Fitting a nanobody to a hydrophobic patch with an acidic rim

A site that sets oily side chains beside charged ones asks a binder to exclude water from the first without leaving the second buried and unpaired. The HTH bat-type domain-containing protein from Halobacteria presented such a site, with phenylalanines and other nonpolar residues bordered by glutamates. All structures and binding outcomes described here were computed, and none was measured.

The target sequence was: MFGSTDAGVGRIYSVTPMPHAELTLTIPEEIWIGDVSRAYDDATFRILSALPGEDAGVGLAEITSDDLPAVLRDIENRESVTTLEILSHRDDSALVQFETSMPLLLFPVQGSGVPLEMPFTLSDGEAVWEISAPQERLSELGEQLEEFGISFSVDRIQQHLETEQVLTESQLELVQEAIDAGYYDTPRECSLTDLADRVGIAKSTCSETLHRAEEQILKQFVSDHPAR

The starting nanobody was: EVQLVESGGGLVQAGGSLGLSCSASGLTFKVLIMGWYRQAPGKQREFVARIPDFGKKNYADTVKGRFTISRDNAKNTVYLQMNSLKPEDTAVYYCSSLTSNMERYWGQGTLVTVSS

Computed backbone of the complex, before any changes:
Amino acid sequence: MFGSTDAGVGRIYSVTPMPHAELTLTIPEEIWIGDVSRAYDDATFRILSALPGEDAGVGLAEITSDDLPAVLRDIENRESVTTLEILSHRDDSALVQFETSMPLLLFPVQGSGVPLEMPFTLSDGEAVWEISAPQERLSELGEQLEEFGISFSVDRIQQHLETEQVLTESQLELVQEAIDAGYYDTPRECSLTDLADRVGIAKSTCSETLHRAEEQILKQFVSDHPAR
Amino acid sequence: EVQLVESGGGLVQAGGSLGLSCSASGLTFKVLIMGWYRQAPGKQREFVARIPDFGKKNYADTVKGRFTISRDNAKNTVYLQMNSLKPEDTAVYYCSSLTSNMERYWGQGTLVTVSS
Repeated sequence: MFGSTDAGVGRIYSVTPMPHAELTLTIPEEIWIGDVSRAYDDATFRILSALPGEDAGVGLAEITSDDLPAVLRDIENRESVTTLEILSHRDDSALVQFETSMPLLLFPVQGSGVPLEMPFTLSDGEAVWEISAPQERLSELGEQLEEFGISFSVDRIQQHLETEQVLTESQLELVQEAIDAGYYDTPRECSLTDLADRVGIAKSTCSETLHRAEEQILKQFVSDHPAR
Repeated sequence: EVQLVESGGGLVQAGGSLGLSCSASGLTFKVLIMGWYRQAPGKQREFVARIPDFGKKNYADTVKGRFTISRDNAKNTVYLQMNSLKPEDTAVYYCSSLTSNMERYWGQGTLVTVSS
């Protein structure tokens, strides 16, 4: 939006490279959420939101366990959990809001300034984080985690350079038109010939451009969601 | 006013031992990490050891196995036990603390001289 002109969308795609990192953190002993998740190894904590405070942290989590009452009771009894409110529950899960005097994981985020992706999952003393941030901020996060004595492993790092945008301007424009016209619908609402006519290009050019775009999209999707 | 005061520096022969301590006063926020850094003449300040409130102690490779960091949270005091000292350990040792508002404080330093 800002700085936009009538030149179209191509300028937007050349703005910023954004590395993506996947980390697994090992929560130290004596931190309540790590200890509870290890004691109840079927318990899964989905942290939906977390806010730092001056001397405390507040979190919103969905907790799932086959023994949910025992898990909630354990959490309530932890010294560092000052408040636990059950907002809703069903079957084996509950939405809870908690306040803790030791929001350990928030400190490295504050110190590095990375925008941590929510929700993230914590189970069996491990938290899985996904972060898209400039390399400098990712490096600062690693330094902060080490300074706080939080062990972590880097599961994956993807470098997303601006010159490696998924689709070129022309590919994106054609794919958008194809979607709008129903070319990718089942059943198809638009033939290849109709699409080529609609956008004013040769059928062979249309076919080649779509194939190249499909190749980039499909390979990127599989790369981002590996079967193994 | 926040103050970090180191003590225990001095002259010691190579192979000897020395214990440093650092007391923090005037703190209004929780101390998350305490640590030790050192600066030899003409060199940049370097990390020696740190001990967070939770999590693992950490040591520079050059001191691992010879130095031990510990802390007394009730007194906001950190200690550095230095054994098997070498002349290259000669430096001014600085205490550091990081508080929950993400502010870092430094002591004025204590000189450790290791003679050969």

In this first baseline, binder residues L32, I33, P52, L98 and M102 gathered around the target's helical F148, while L32, S100 and M102 covered target F107. Binder R104 formed a salt bridge with target E147. Each candidate carried several changes to the baseline of its time, so no change was tested alone.

The first candidate changed F to Y at position 29, N to F at position 58 and S to L at position 100. It was predicted to bind far worse than the baseline. Binder F29 had rested on target E54, N58 had grazed target E146, and S100 had lain against target F107. All three side chains grew, so crowding was possible, but no reliable complex emerged to show it.

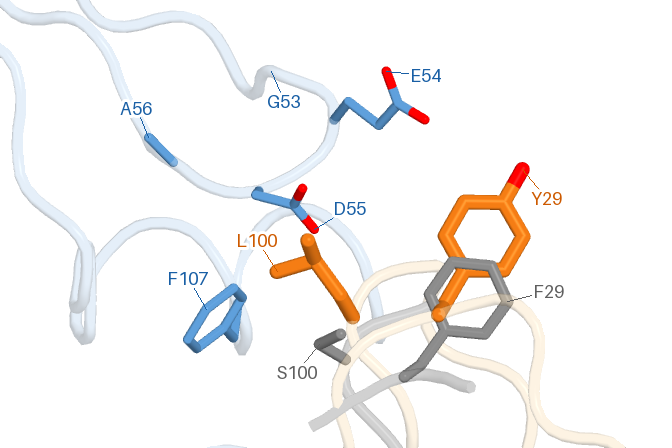
S to L at position 100 and F to Y at position 29 are shown near target E54, D55 and F107, with old side chains gray, new ones orange and target residues blue. Only one of the repeated predictions is pictured each time, with dashes for its possible hydrogen bonds; a bond that most other predictions lack is treated as absent in the text.

The second candidate changed I to D at position 33, F to L at position 54 and M to L at position 102, a loss for predicted binding. Binder I33 had covered target E147 and F148, and F54 had met target E30, I31 and M102. Neither replacement kept a steady contact. The nanobody docked differently, with its L102 against another surface that included target L23, L138 and F152. A carboxylate facing target E147 may have disfavored the original fit.

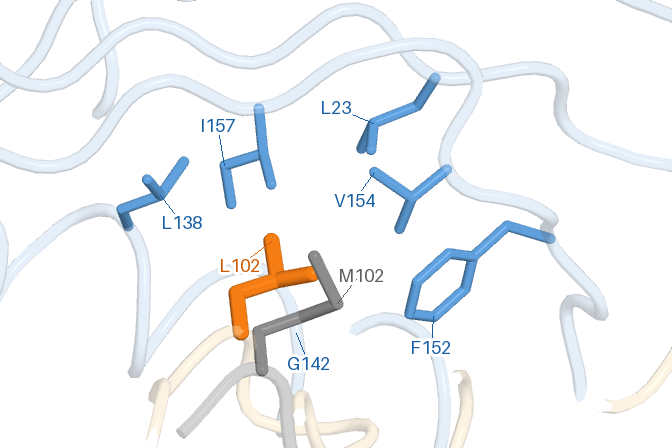
M to L at position 102 is shown near target L23, L138 and F152, with the old binder laid onto the new pose.

The third candidate, bearing S to I at position 100 and M to I at position 102, was modelled to engage the target far less tightly than the baseline. Both original CDR3 residues had touched target F107, and the variant could not be placed with confidence. Isoleucine branches close to the backbone and may have fitted poorly where a small serine and a flexible methionine had sat.

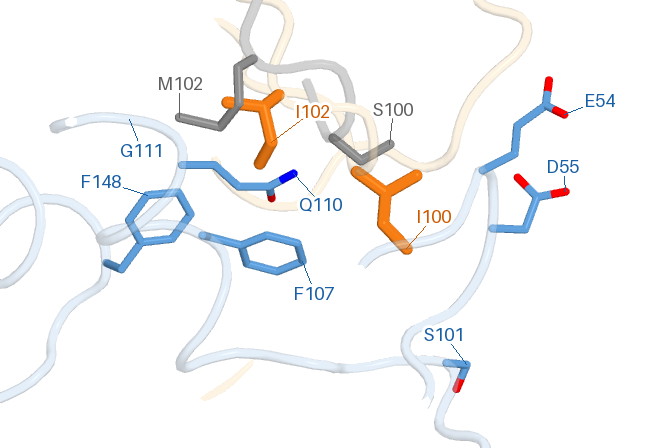
M to I at position 102 and S to I at position 100 are shown near target F107 and F148.

The fourth candidate changed F to M at position 54 and M to W at position 102. Its predicted binding trailed the baseline's by a wide margin. The old residues had served separate nonpolar spots, around target I31 and target F107 respectively. With no dependable pose the cause stayed uncertain, although keeping both positions hydrophobic evidently did not suffice.

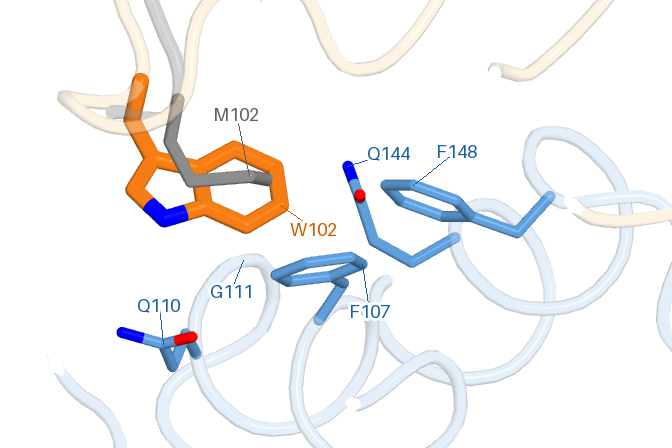
M to W at position 102 is shown near target F107, Q110 and F148.

The fifth candidate, with K to L at position 56 and N to L at position 58, was a predicted setback. In CDR2, K56 had only brushed target G149 and S151, whereas L56 settled against target P28. Position 58 still grazed target E146. Binder R50 gained hydrogen bonds to the target backbone, and binder F54 reached target L104, so the contacts did not explain the loss.

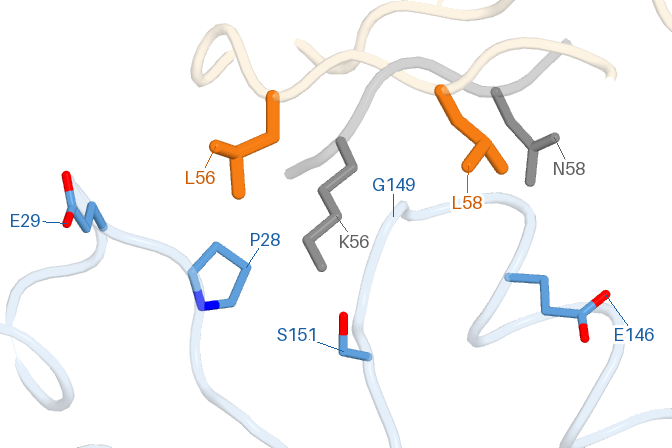
K to L at position 56 and N to L at position 58 are shown near target P28, E146 and G149.

The sixth candidate, still built on the starting design, changed K to T at position 30, L to K at position 98 and R to Q at position 104. The result was a gain in predicted affinity. Binder L98 had leaned on target F148, but K98 formed a salt bridge with target E147, replacing the one lost at position 104. Binder T30 made less contact with target M102 than K30 had, while binder L32 now reached it. Position 98 may have been a better place from which to pair the glutamate. This candidate became the baseline.

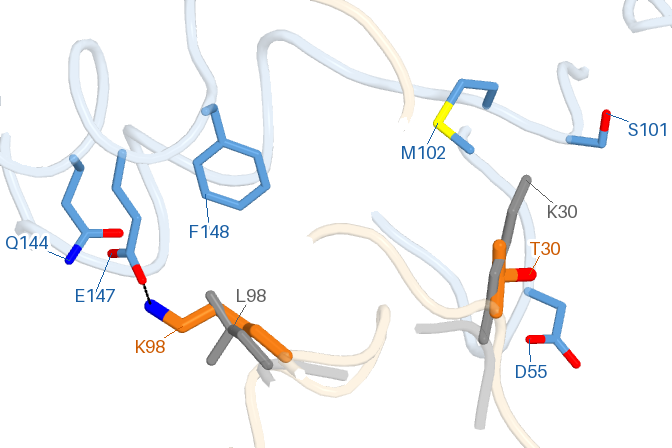
L to K at position 98 and K to T at position 30 are shown near target M102, E147 and F148.

The seventh candidate changed F to S at position 29, R to Y at position 50 and G to N at position 55. It was predicted to bind much worse. Binder F29 and G55 had made only glancing contacts, while R50 had lain against target E147. No convincing pose remained, but removing a positive charge beside that glutamate was one plausible cost.

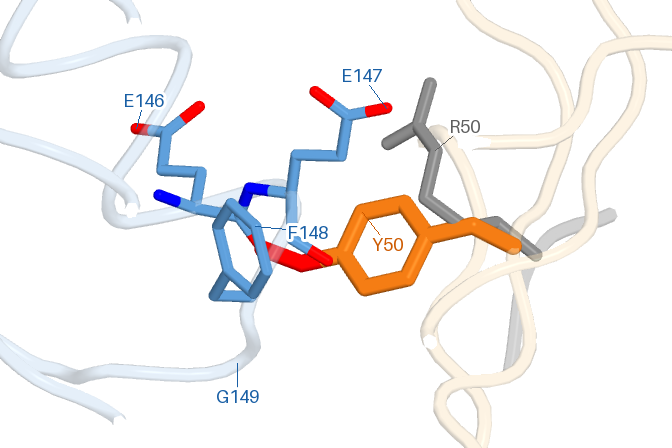
R to Y at position 50 is shown near target E146, E147 and F148.

The eighth candidate changed S to I at position 100, M to L at position 102 and Q to Y at position 104, a large loss for predicted binding. Positions 100 and 102 still touched target F107, and Y104 turned a marginal contact with target E147 into a hydrogen bond. However, L102 no longer reached target F148, suggesting that methionine's span across both rings mattered.

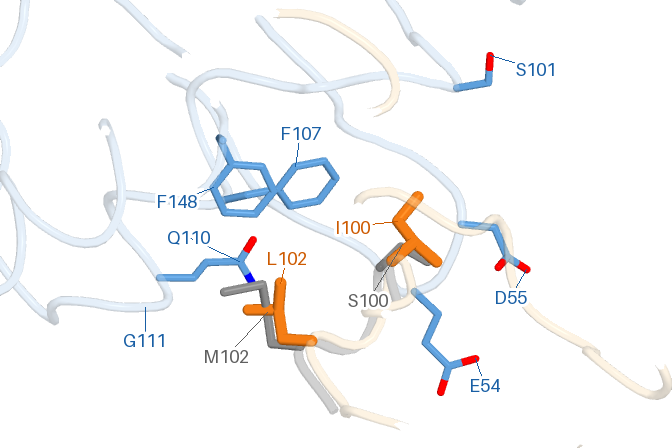
M to L at position 102 and S to I at position 100 are shown near target F107 and F148.

The ninth candidate bore F to S at position 29, K to L at position 56 and N to L at position 58. It was expected to engage the target far less tightly than the baseline. Binder L56 kept a backbone hydrogen bond with target G149 but lost the bond that K56 made to target S151 in this baseline. Position 29 lost its light touch on target E54 and D55, and position 58 had no steady partner before or after. These small differences hardly accounted for so large a drop.

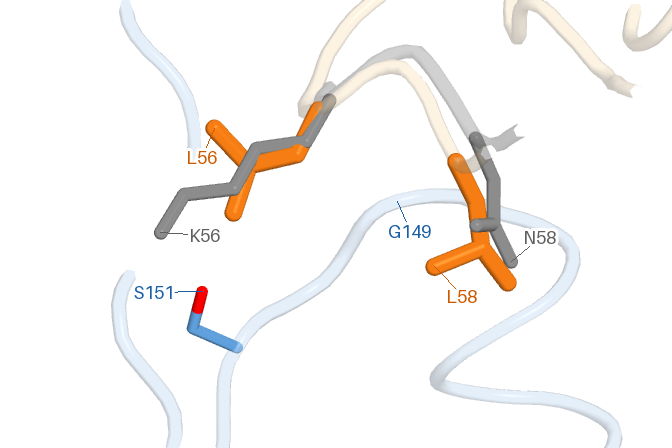
K to L at position 56 and N to L at position 58 are shown near target G149 and S151.

The tenth candidate changed F to I at position 29, L to R at position 32 and I to T at position 33, all in CDR1. Its computed binding fell far behind the baseline's. Binder F29 had been peripheral, but L32 had contacted target M102, F107 and F148, and I33 target E147 and F148. No trustworthy pose was found, probably because charged and polar groups suited this oily center poorly.

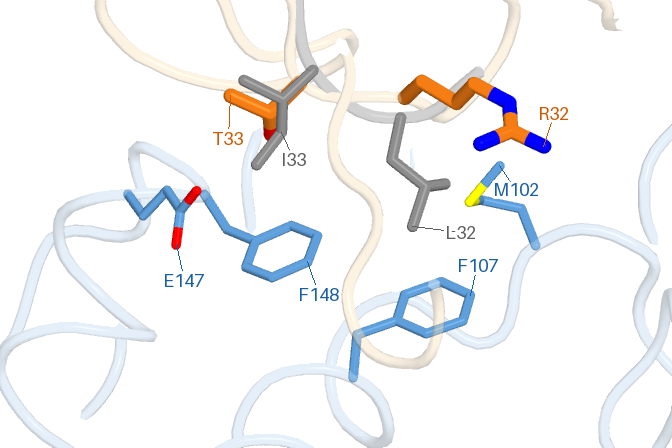
L to R at position 32 and I to T at position 33 are shown near target F107 and F148, with the variant laid onto the earlier design's pose.

The eleventh candidate, with T to R at position 30 and P to L at position 52, was a predicted improvement. Where T30 had scarcely reached the target, the longer R30 hydrogen bonded to the backbone of target S101. Binder L52 covered target F148 as proline had, perhaps more snugly. Binder F54 gained target P28 and L104 while losing E30, binder K56 traded its backbone bond with target G149 for contact with P28, and binder L32 left target M102. Both changes joined the baseline.

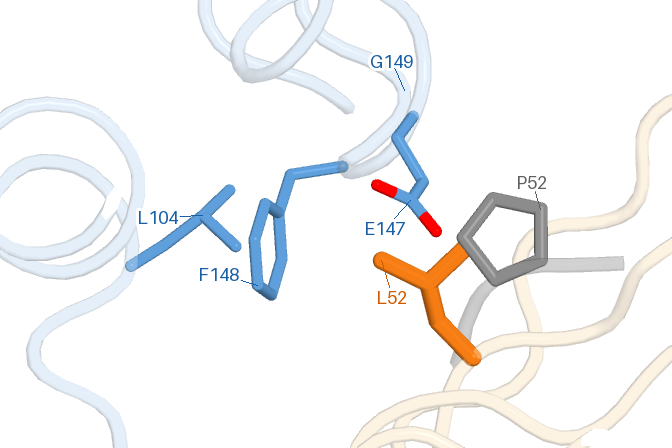
P to L at position 52 is shown near target L104 and F148.

The twelfth candidate changed F to R at position 29, N to I at position 58 and Q to R at position 104. Predicted affinity rose. Binder F29 had by then no steady partner, whereas R29 formed a salt bridge with target E54. The restored R104 bridged to target E147 alongside binder K98, and I58, like N58, only skimmed the target. Better charge pairing was the likeliest explanation, and all three changes were carried forward.

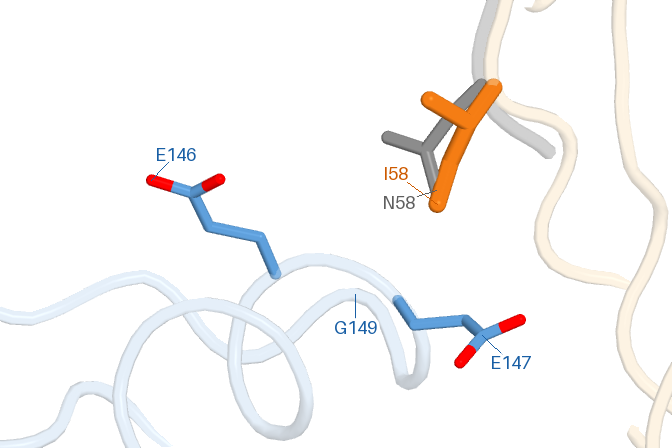
N to I at position 58 is shown near target E146, E147 and G149.

The thirteenth candidate changed R to S at position 29, L to P at position 32 and M to Y at position 102. It was predicted to bind far worse. The salt bridge to target E54 vanished, and although P32 still touched target F107 and F148, Y102 left both rings and hydrogen bonded to target Q144. New contacts from binder R30, R50 and K56 apparently did not compensate.

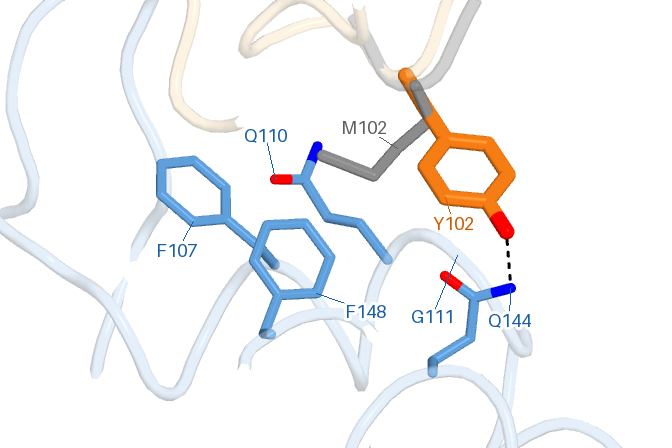
M to Y at position 102 is shown near target F107, G111 and Q144.

The fourteenth candidate changed R to S at position 30 and K to D at position 98. Predicted affinity fell sharply. Binder R30 had bonded to the backbone of target S101, and K98 had engaged target Q144, E147 and F148. The variant had no reliable pose, and repulsion between the new aspartate and target E147 was a reasonable suspect.

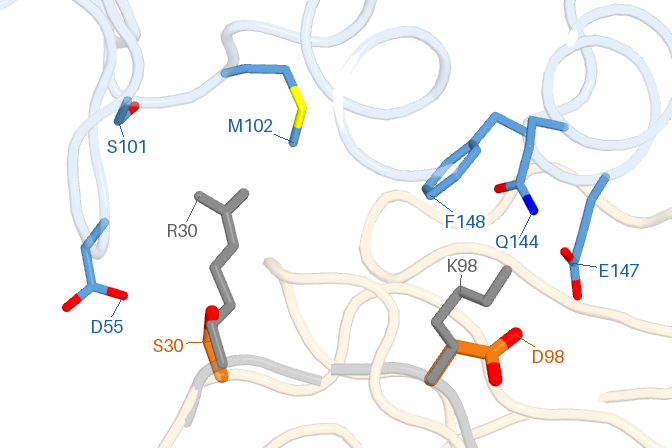
K to D at position 98 and R to S at position 30 are shown near target S101, Q144 and E147, with the variant laid onto the earlier design's pose.

The twelfth candidate was the best overall, with a confidently modelled interface and predicted binding far better than the starting design's. Its sequence was: EVQLVESGGGLVQAGGSLGLSCSASGLTRRVLIMGWYRQAPGKQREFVARILDFGKKIYADTVKGRFTISRDNAKNTVYLQMNSLKPEDTAVYYCSSKTSNMERYWGQGTLVTVSS

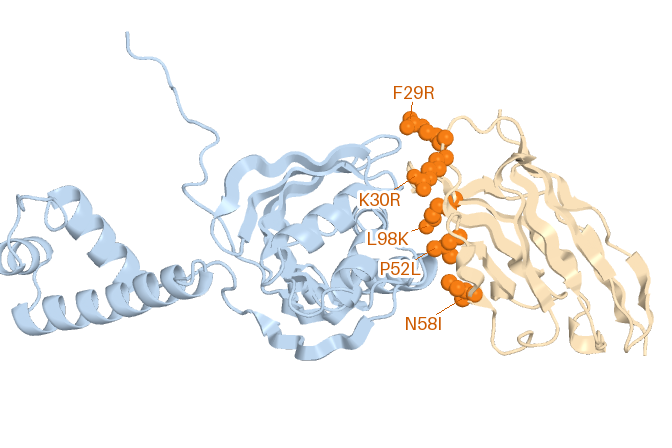
The whole final complex is shown with the target pale blue, the binder pale orange and side chains that differ from the start as orange spheres.

The predictions favored a nonpolar center, with binder L32, I33, L52 and M102 over the patch formed by target F107 and F148, and binder F54 against target P28, I31, M102 and L104. Around it they favored long, positive binder side chains: R29 for target E54, R30 for the backbone of target S101, and R50, K98 and R104 around target E147.

They disfavored candidates that put an acid at binder position 33 or 98, placed a charge at 32, enlarged S100, exchanged K56 for leucine or replaced the flexible M102, although each such change came with others. Overall, the modelled site preferred a closely fitted hydrophobic core ringed by positive charge to a binder that was simply oilier.